Editing a nanobody against a YdhG-like protein

The target was a YdhG-like domain-containing protein from the Terrabacteria group: METFEEFLETIENPDHREQTKKVLDWVSESYPELGQRIGWNQPMFTHHGTFILAFSTSKKHLAVSPEKAGIDYFADEIRKAGHDHSKMLVRFPWGKPVDYELLGKMIEFNIKDKAECTTFWRK

The starting binder was this nanobody, numbered sequentially along its chain: QLQLVESGGGLVQAGGSLRLSCTASGSAFRMGWFRQGPGKEREFVAVITISTGYSYYVDSVKGRFTISRDNAKNTLYLQMNSLKSEDTAVYYCAAYQETRIGPQKYWGKGTRVTVSS

All structures and changes in binding were computed, not measured.

Round 1 made the binder edits F29→Y, Y56→I and Y96→W. The predicted interface was plausibly less stable than in the starting design, which remained the baseline. Originally, F29 lay against target W26, Y56 hydrogen-bonded to target H48, and Y96 to the backbone of target E29. Losing both tyrosine hydroxyls may have mattered, but the variant could not be placed reliably enough to tell.

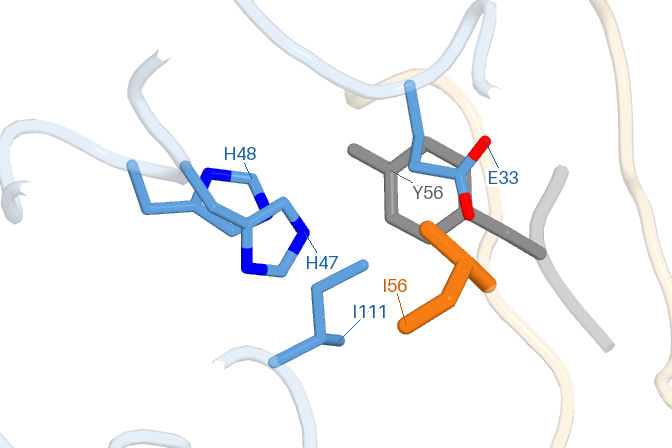
Binder Y56→I with target E33, H47, H48 and I111, showing the old side chain in gray, the new one in orange and target residues in blue. These views use one predicted model apiece and draw its polar contacts as dashes; a bond that most other predictions lack is treated as absent in the text.

Round 2 tried R30→K and T52→F. The modelled complex was likely looser than with the baseline, and its geometry was uncertain. Binder R30 had formed salt bridges with target E33 and E108 and a hydrogen bond to the backbone of target S30, while T52 only grazed target E108. Lysine keeps the charge but may not span those partners as arginine's broad guanidinium group does.

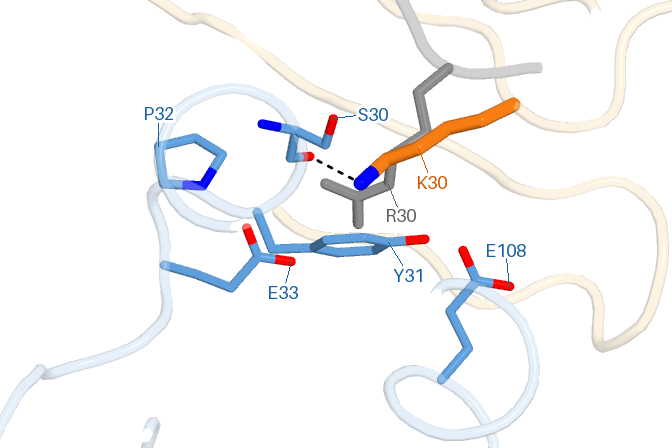
Binder R30→K with target S30, Y31, E33 and E108.

Round 3 combined R30→W, Y96→N, E98→W and K105→R. In the prediction, these edits appeared to compromise binding severely, and no dependable pose emerged. Tryptophan could not replace the salt bridges of binder R30, a plausible cost, though the binder side chains meeting target E29 and Y100 changed too.

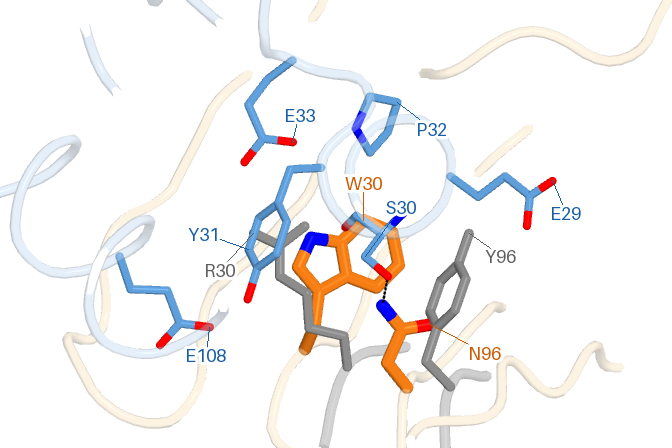
Binder R30→W and Y96→N with target E29, S30, E33 and E108.

After Y54→A, S55→A, Q104→Y and K105→R in round 4, the computed interface was plausibly as stable as before. Binder position 54 gave up its contact with target I111, and positions 55 and 104 stayed unengaged. R105 added a salt bridge to target E29, and binder F34 met target P32. Gains and losses may have cancelled, and the edits were not kept.

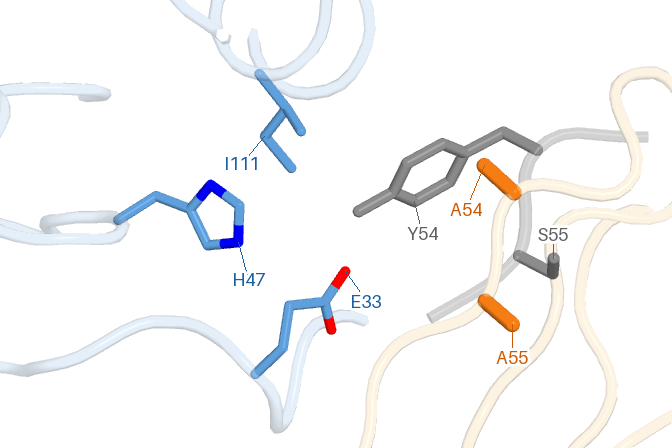
Binder Y54→A and S55→A with target E33, H47 and I111.

Round 5 introduced Y54→A, E98→I and P103→A. The predicted complex was likely tighter than with the baseline, and all three edits were carried forward. Binder E98 had rested against target Y100 alone, whereas I98 reached target W26, Y100 and E101. A hydrophobic side chain probably suited the aromatic rings better and removed a negative charge near a glutamate, though this edit was not tested alone. A103 retained proline's contacts with target W26 and Y100, and A54 again let go of target I111.

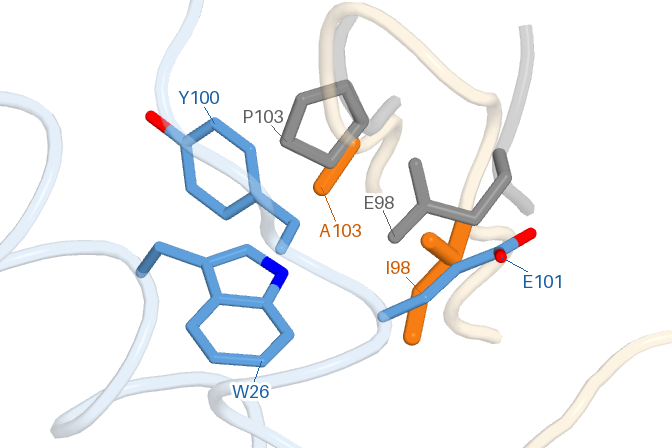
Binder E98→I and P103→A with target W26, Y100 and E101.

Round 6 paired R30→I with Y56→T. As computed, the pair appeared to weaken binding greatly, leaving no trustworthy placement. Isoleucine offered no charge for target E33 and E108, and threonine was probably too short to cover target E33, H47 and I111 as the tyrosine ring had.

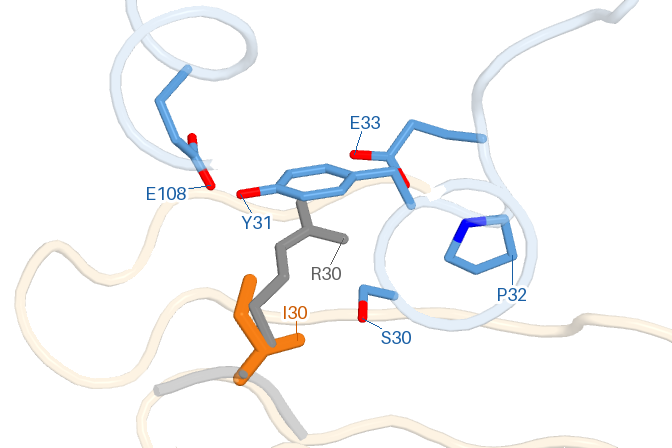
Binder R30→I, overlaid on the baseline pose, with target S30, Y31, E33 and E108.

Round 7 made T49→Y, Y96→L, I98→Y and G102→L. The modelled interface was plausibly less stable. Y49 hydrogen-bonded to target E33 where threonine had bonded to target E108. L96 touched target W26 and S30 but lacked the bond to the target E29 backbone, Y98 lost target Y100, and L102 found no lasting partner. Binder F29 also came away from target W26 and Y31. These losses seemingly outweighed new contacts from binder S51 and T52 to target E108 and K112.

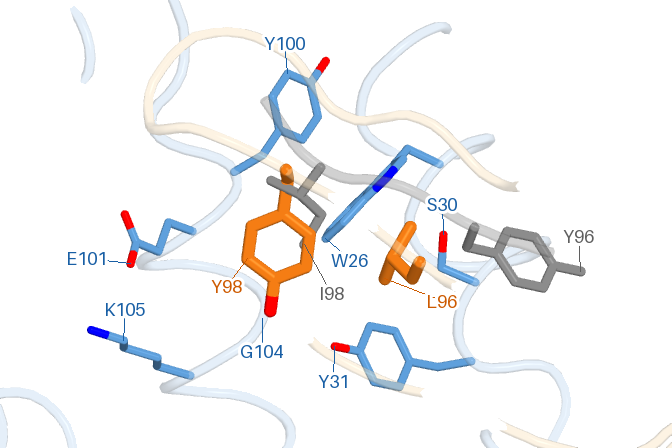
Binder I98→Y and Y96→L with target W26, S30, Y100 and E101.

Round 8 tried R30→L and I101→A, which appeared to compromise predicted binding heavily. The variant had no reliable pose. Binder I101 had only brushed target P97, so losing the polar network of R30 was the likelier cause.

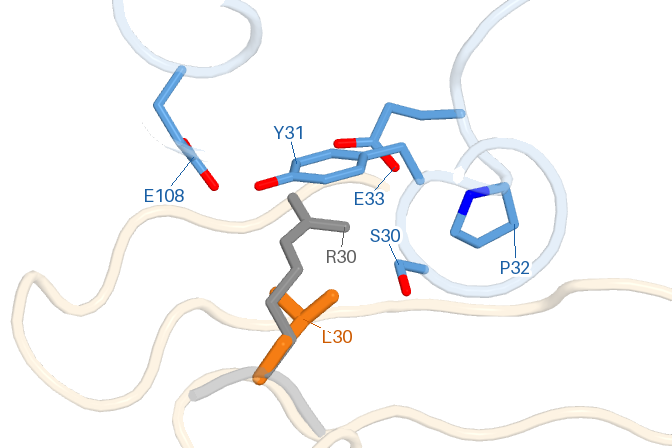
Binder R30→L, overlaid on the baseline pose, with target S30, Y31, E33 and E108.

Round 9 brought in F29→V, T49→R, Y96→R and A103→R. The computed complex was likely far looser than with the baseline, and its arrangement was unresolved. The old residues had supplied hydrogen bonds to target E29 and E108 and packing against target W26, Y31 and Y100. Three long, charged side chains may have been hard to accommodate, even near acidic residues.

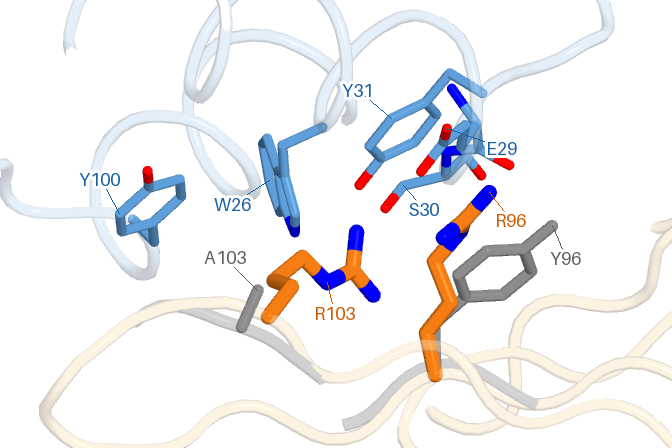
Binder A103→R and Y96→R, overlaid on the baseline pose, with target W26, E29, S30 and Y100.

After R30→H, T49→N, G102→Y and A103→V in round 10, the predicted interface was plausibly much less stable, with no credible pose. Binder R30 and T49 had both engaged target E108. Histidine, shorter than arginine and mostly neutral, probably could not maintain the salt bridges, though the other edits may have contributed.

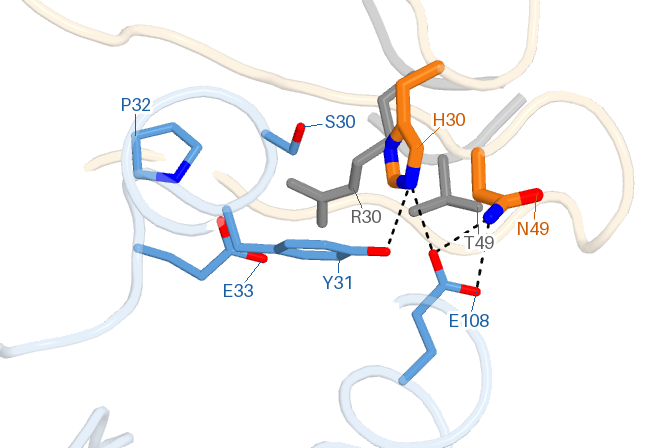
Binder R30→H and T49→N with target S30, Y31, E33 and E108.

Round 11 made T99→Y and I101→G. In the model, these appeared to boost binding, and both joined the baseline. The contacts did not explain the gain: binder position 99 had no stable partner before or after, and position 101 merely exchanged a faint touch on target P97 for one on target Y100.

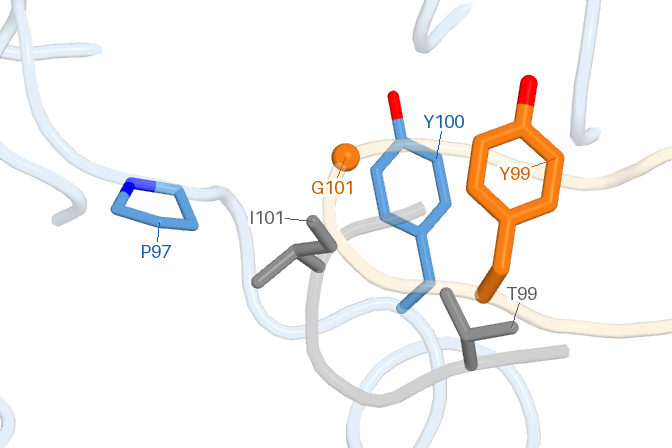
Binder I101→G and T99→Y with target P97 and Y100.

Round 12 combined T52→D, Y96→F, G102→Y and K105→R. The predicted complex was likely much tighter than with the baseline, and all four edits were kept. D52 formed a salt bridge with target K112 from a previously idle position. R105 preserved lysine's salt bridge to target E29 and added packing against it. F96 stayed on target E29 and S30 without tyrosine's hydrogen bond, and position 102 still only skimmed target Y100. Binder R30 and T49 both lost hold of target E108. The new charge pair was a plausible contributor, but was not isolated.

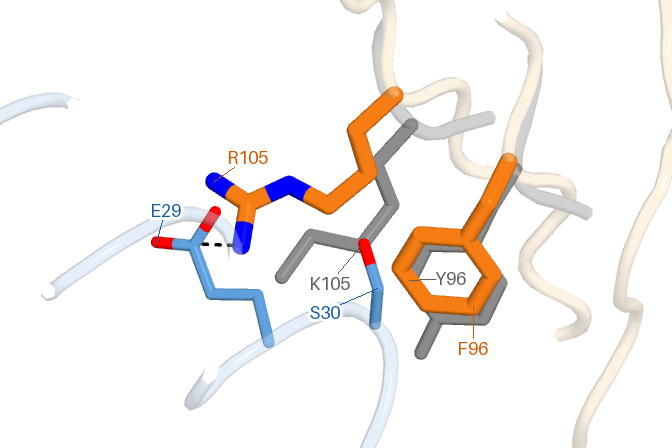
Binder Y96→F and K105→R with target E29 and S30.

Round 13 introduced F29→N, I50→V and F96→I. The modelled interface was plausibly more stable, and this variant became the baseline. The binder shifted on the target. N29 gave up phenylalanine's contacts with target W26 and Y31, position 50 remained out of contact, and position 96 moved from target E29 and S30 to P32. Binder V47 gained target E33, and D59 hydrogen-bonded to target H48. I98 traded target Y100 and E101 for S30, and A103 left target W26. The benefit may have come from this reseating as a whole.

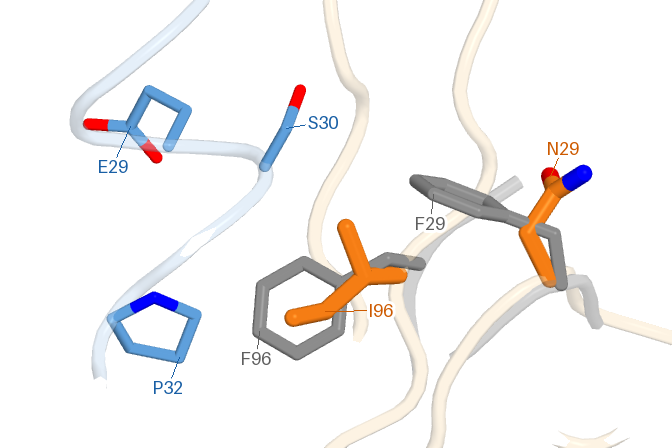
Binder F96→I and F29→N, with the old binder overlaid on the new pose, beside target E29, S30 and P32.

Round 14 tried V47→K, D52→Y, I98→G and A103→I. By the calculation, they appeared to damage binding badly, and the binder could not be positioned with confidence. The edits removed the charge paired with target K112 and the side chain lying on target W26 and S30. Larger residues at 47 and 103 may also have crowded the target stretch from E29 to E33.

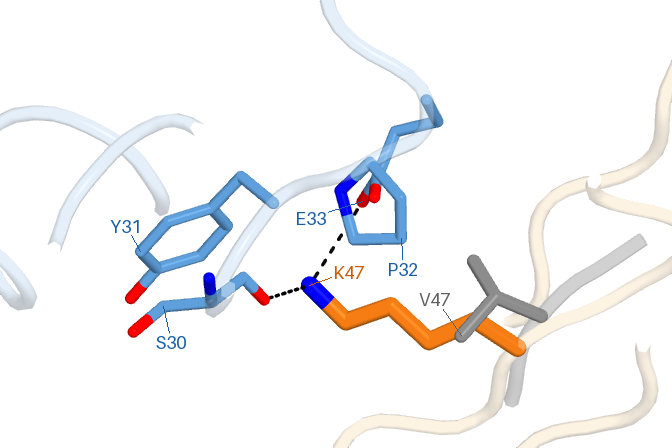
Binder V47→K with target S30, Y31, P32 and E33.

Round 15 made I98→V, Y99→N, R100→K and G101→A. The computed complex was likely looser than with the baseline. The shorter V98 held target W26 but lost S30, and K100 did not reproduce arginine's salt bridge to target E101. N99 kept a backbone hydrogen bond to target W26, and position 101 stayed marginal. Reduced reach at binder positions 98 and 100 was a reasonable explanation.

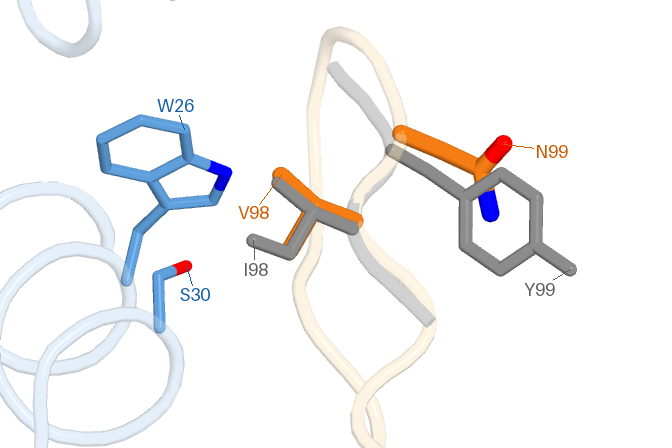
Binder I98→V and Y99→N with target W26 and S30.

After I96→Q, Y99→D and G101→F in round 16, the predicted interface was plausibly less stable. The pose moved, with Q96 hydrogen-bonding to target S30 instead of resting on P32, and D99 losing the backbone bond to target W26. F101 met target P97 and D99, and binder R100 reached target A81. These gains apparently did not repay the separation of binder V47 from target P32 and E33, and of binder D59 from target H48.

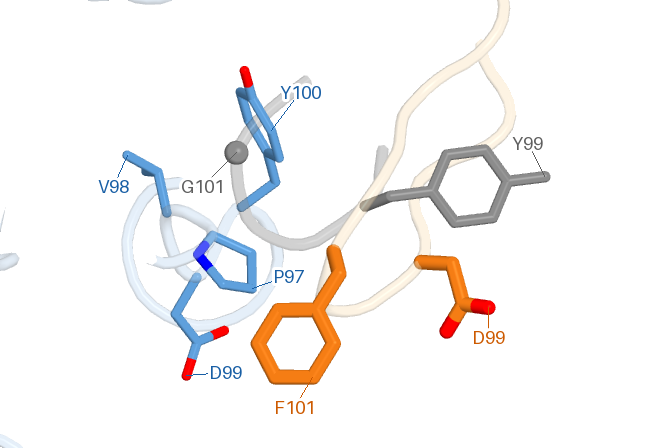
Binder G101→F and Y99→D, with the old binder overlaid on the new pose, beside target P97, V98, D99 and Y100.

Round 17 paired I96→R with G101→M, which appeared to reduce modelled binding sharply. R96 left target P32 for a salt bridge with target E29 and a hydrogen bond to S30. M101 lay against target P97, and binder R100 paired with target D99. The binder again shifted and lost the same V47 and D59 contacts, suggesting that new salt bridges were worth less than the hold around target P32, E33 and H48.

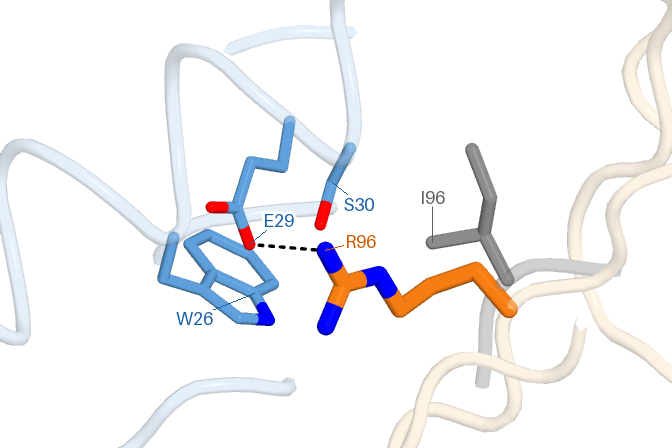
Binder I96→R, with the old binder overlaid on the new pose, beside target W26, E29 and S30.

Round 18 combined Y56→N, I98→T, R100→M and A103→L. The predicted complex was likely far looser than with the baseline. N56 hydrogen-bonded to target H47 but no longer reached I111, T98 lost target S30, and neutral M100 lost the salt bridge to target E101. L103 exchanged target S30 for W26. Hydrogen bonds from binder Y99 to target W26 and from R105 to target S28 also disappeared, so the cost was probably spread across the interface.

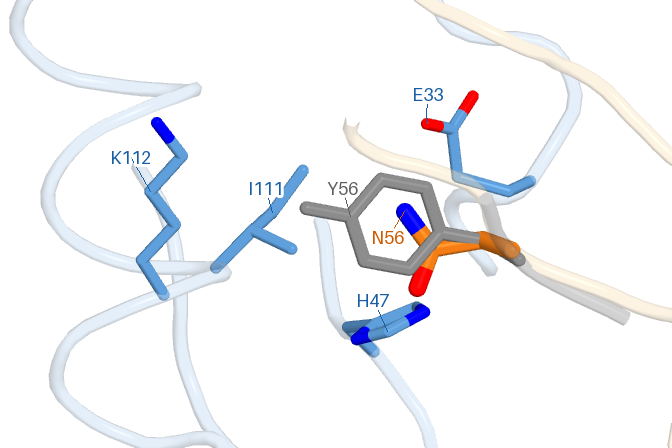
Binder Y56→N with target E33, H47, I111 and K112.

The best design was the baseline set in round 13, predicted to bind far better than the start, with a confidently modelled interface. It carried F29→N, I50→V, T52→D, Y54→A, Y96→I, E98→I, T99→Y, I101→G, G102→Y, P103→A and K105→R.

Its sequence was: QLQLVESGGGLVQAGGSLRLSCTASGSANRMGWFRQGPGKEREFVAVITVSDGASYYVDSVKGRFTISRDNAKNTLYLQMNSLKSEDTAVYYCAAIQIYRGYAQRYWGKGTRVTVSS

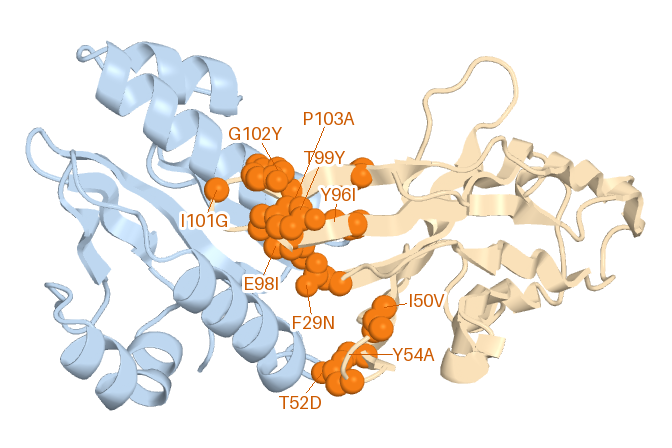
The whole final complex, with the target pale blue, the binder pale orange and side chains that differ from the start as orange spheres.

The predictions favored a binder that held the target stretch from W26 to E33 with both charged and hydrophobic side chains. Binder R30 appeared central, engaging target S30, Y31 and E33. The best design also matched charges through D52 with target K112, R100 with target E101, and R105 with target E29. Hydrophobic F34, F44, V47 and I96 gathered around target P32, while I98 covered target W26 and S30, and small A103 fitted against target E29 and S30. Aromatic Y56 spanned target E33, H47 and I111, and D59 and the backbone of Y57 hydrogen-bonded to target H48.

Because edits always came in groups, the preference at each position remained an inference. The predictions disfavored every variant that replaced binder R30, even with lysine, or Y56. They also went against variants that shortened I98, enlarged A103, or combined a long polar residue at 96 with a bulky one at 101, where new contacts came at the expense of those with target P32, E33 and H48.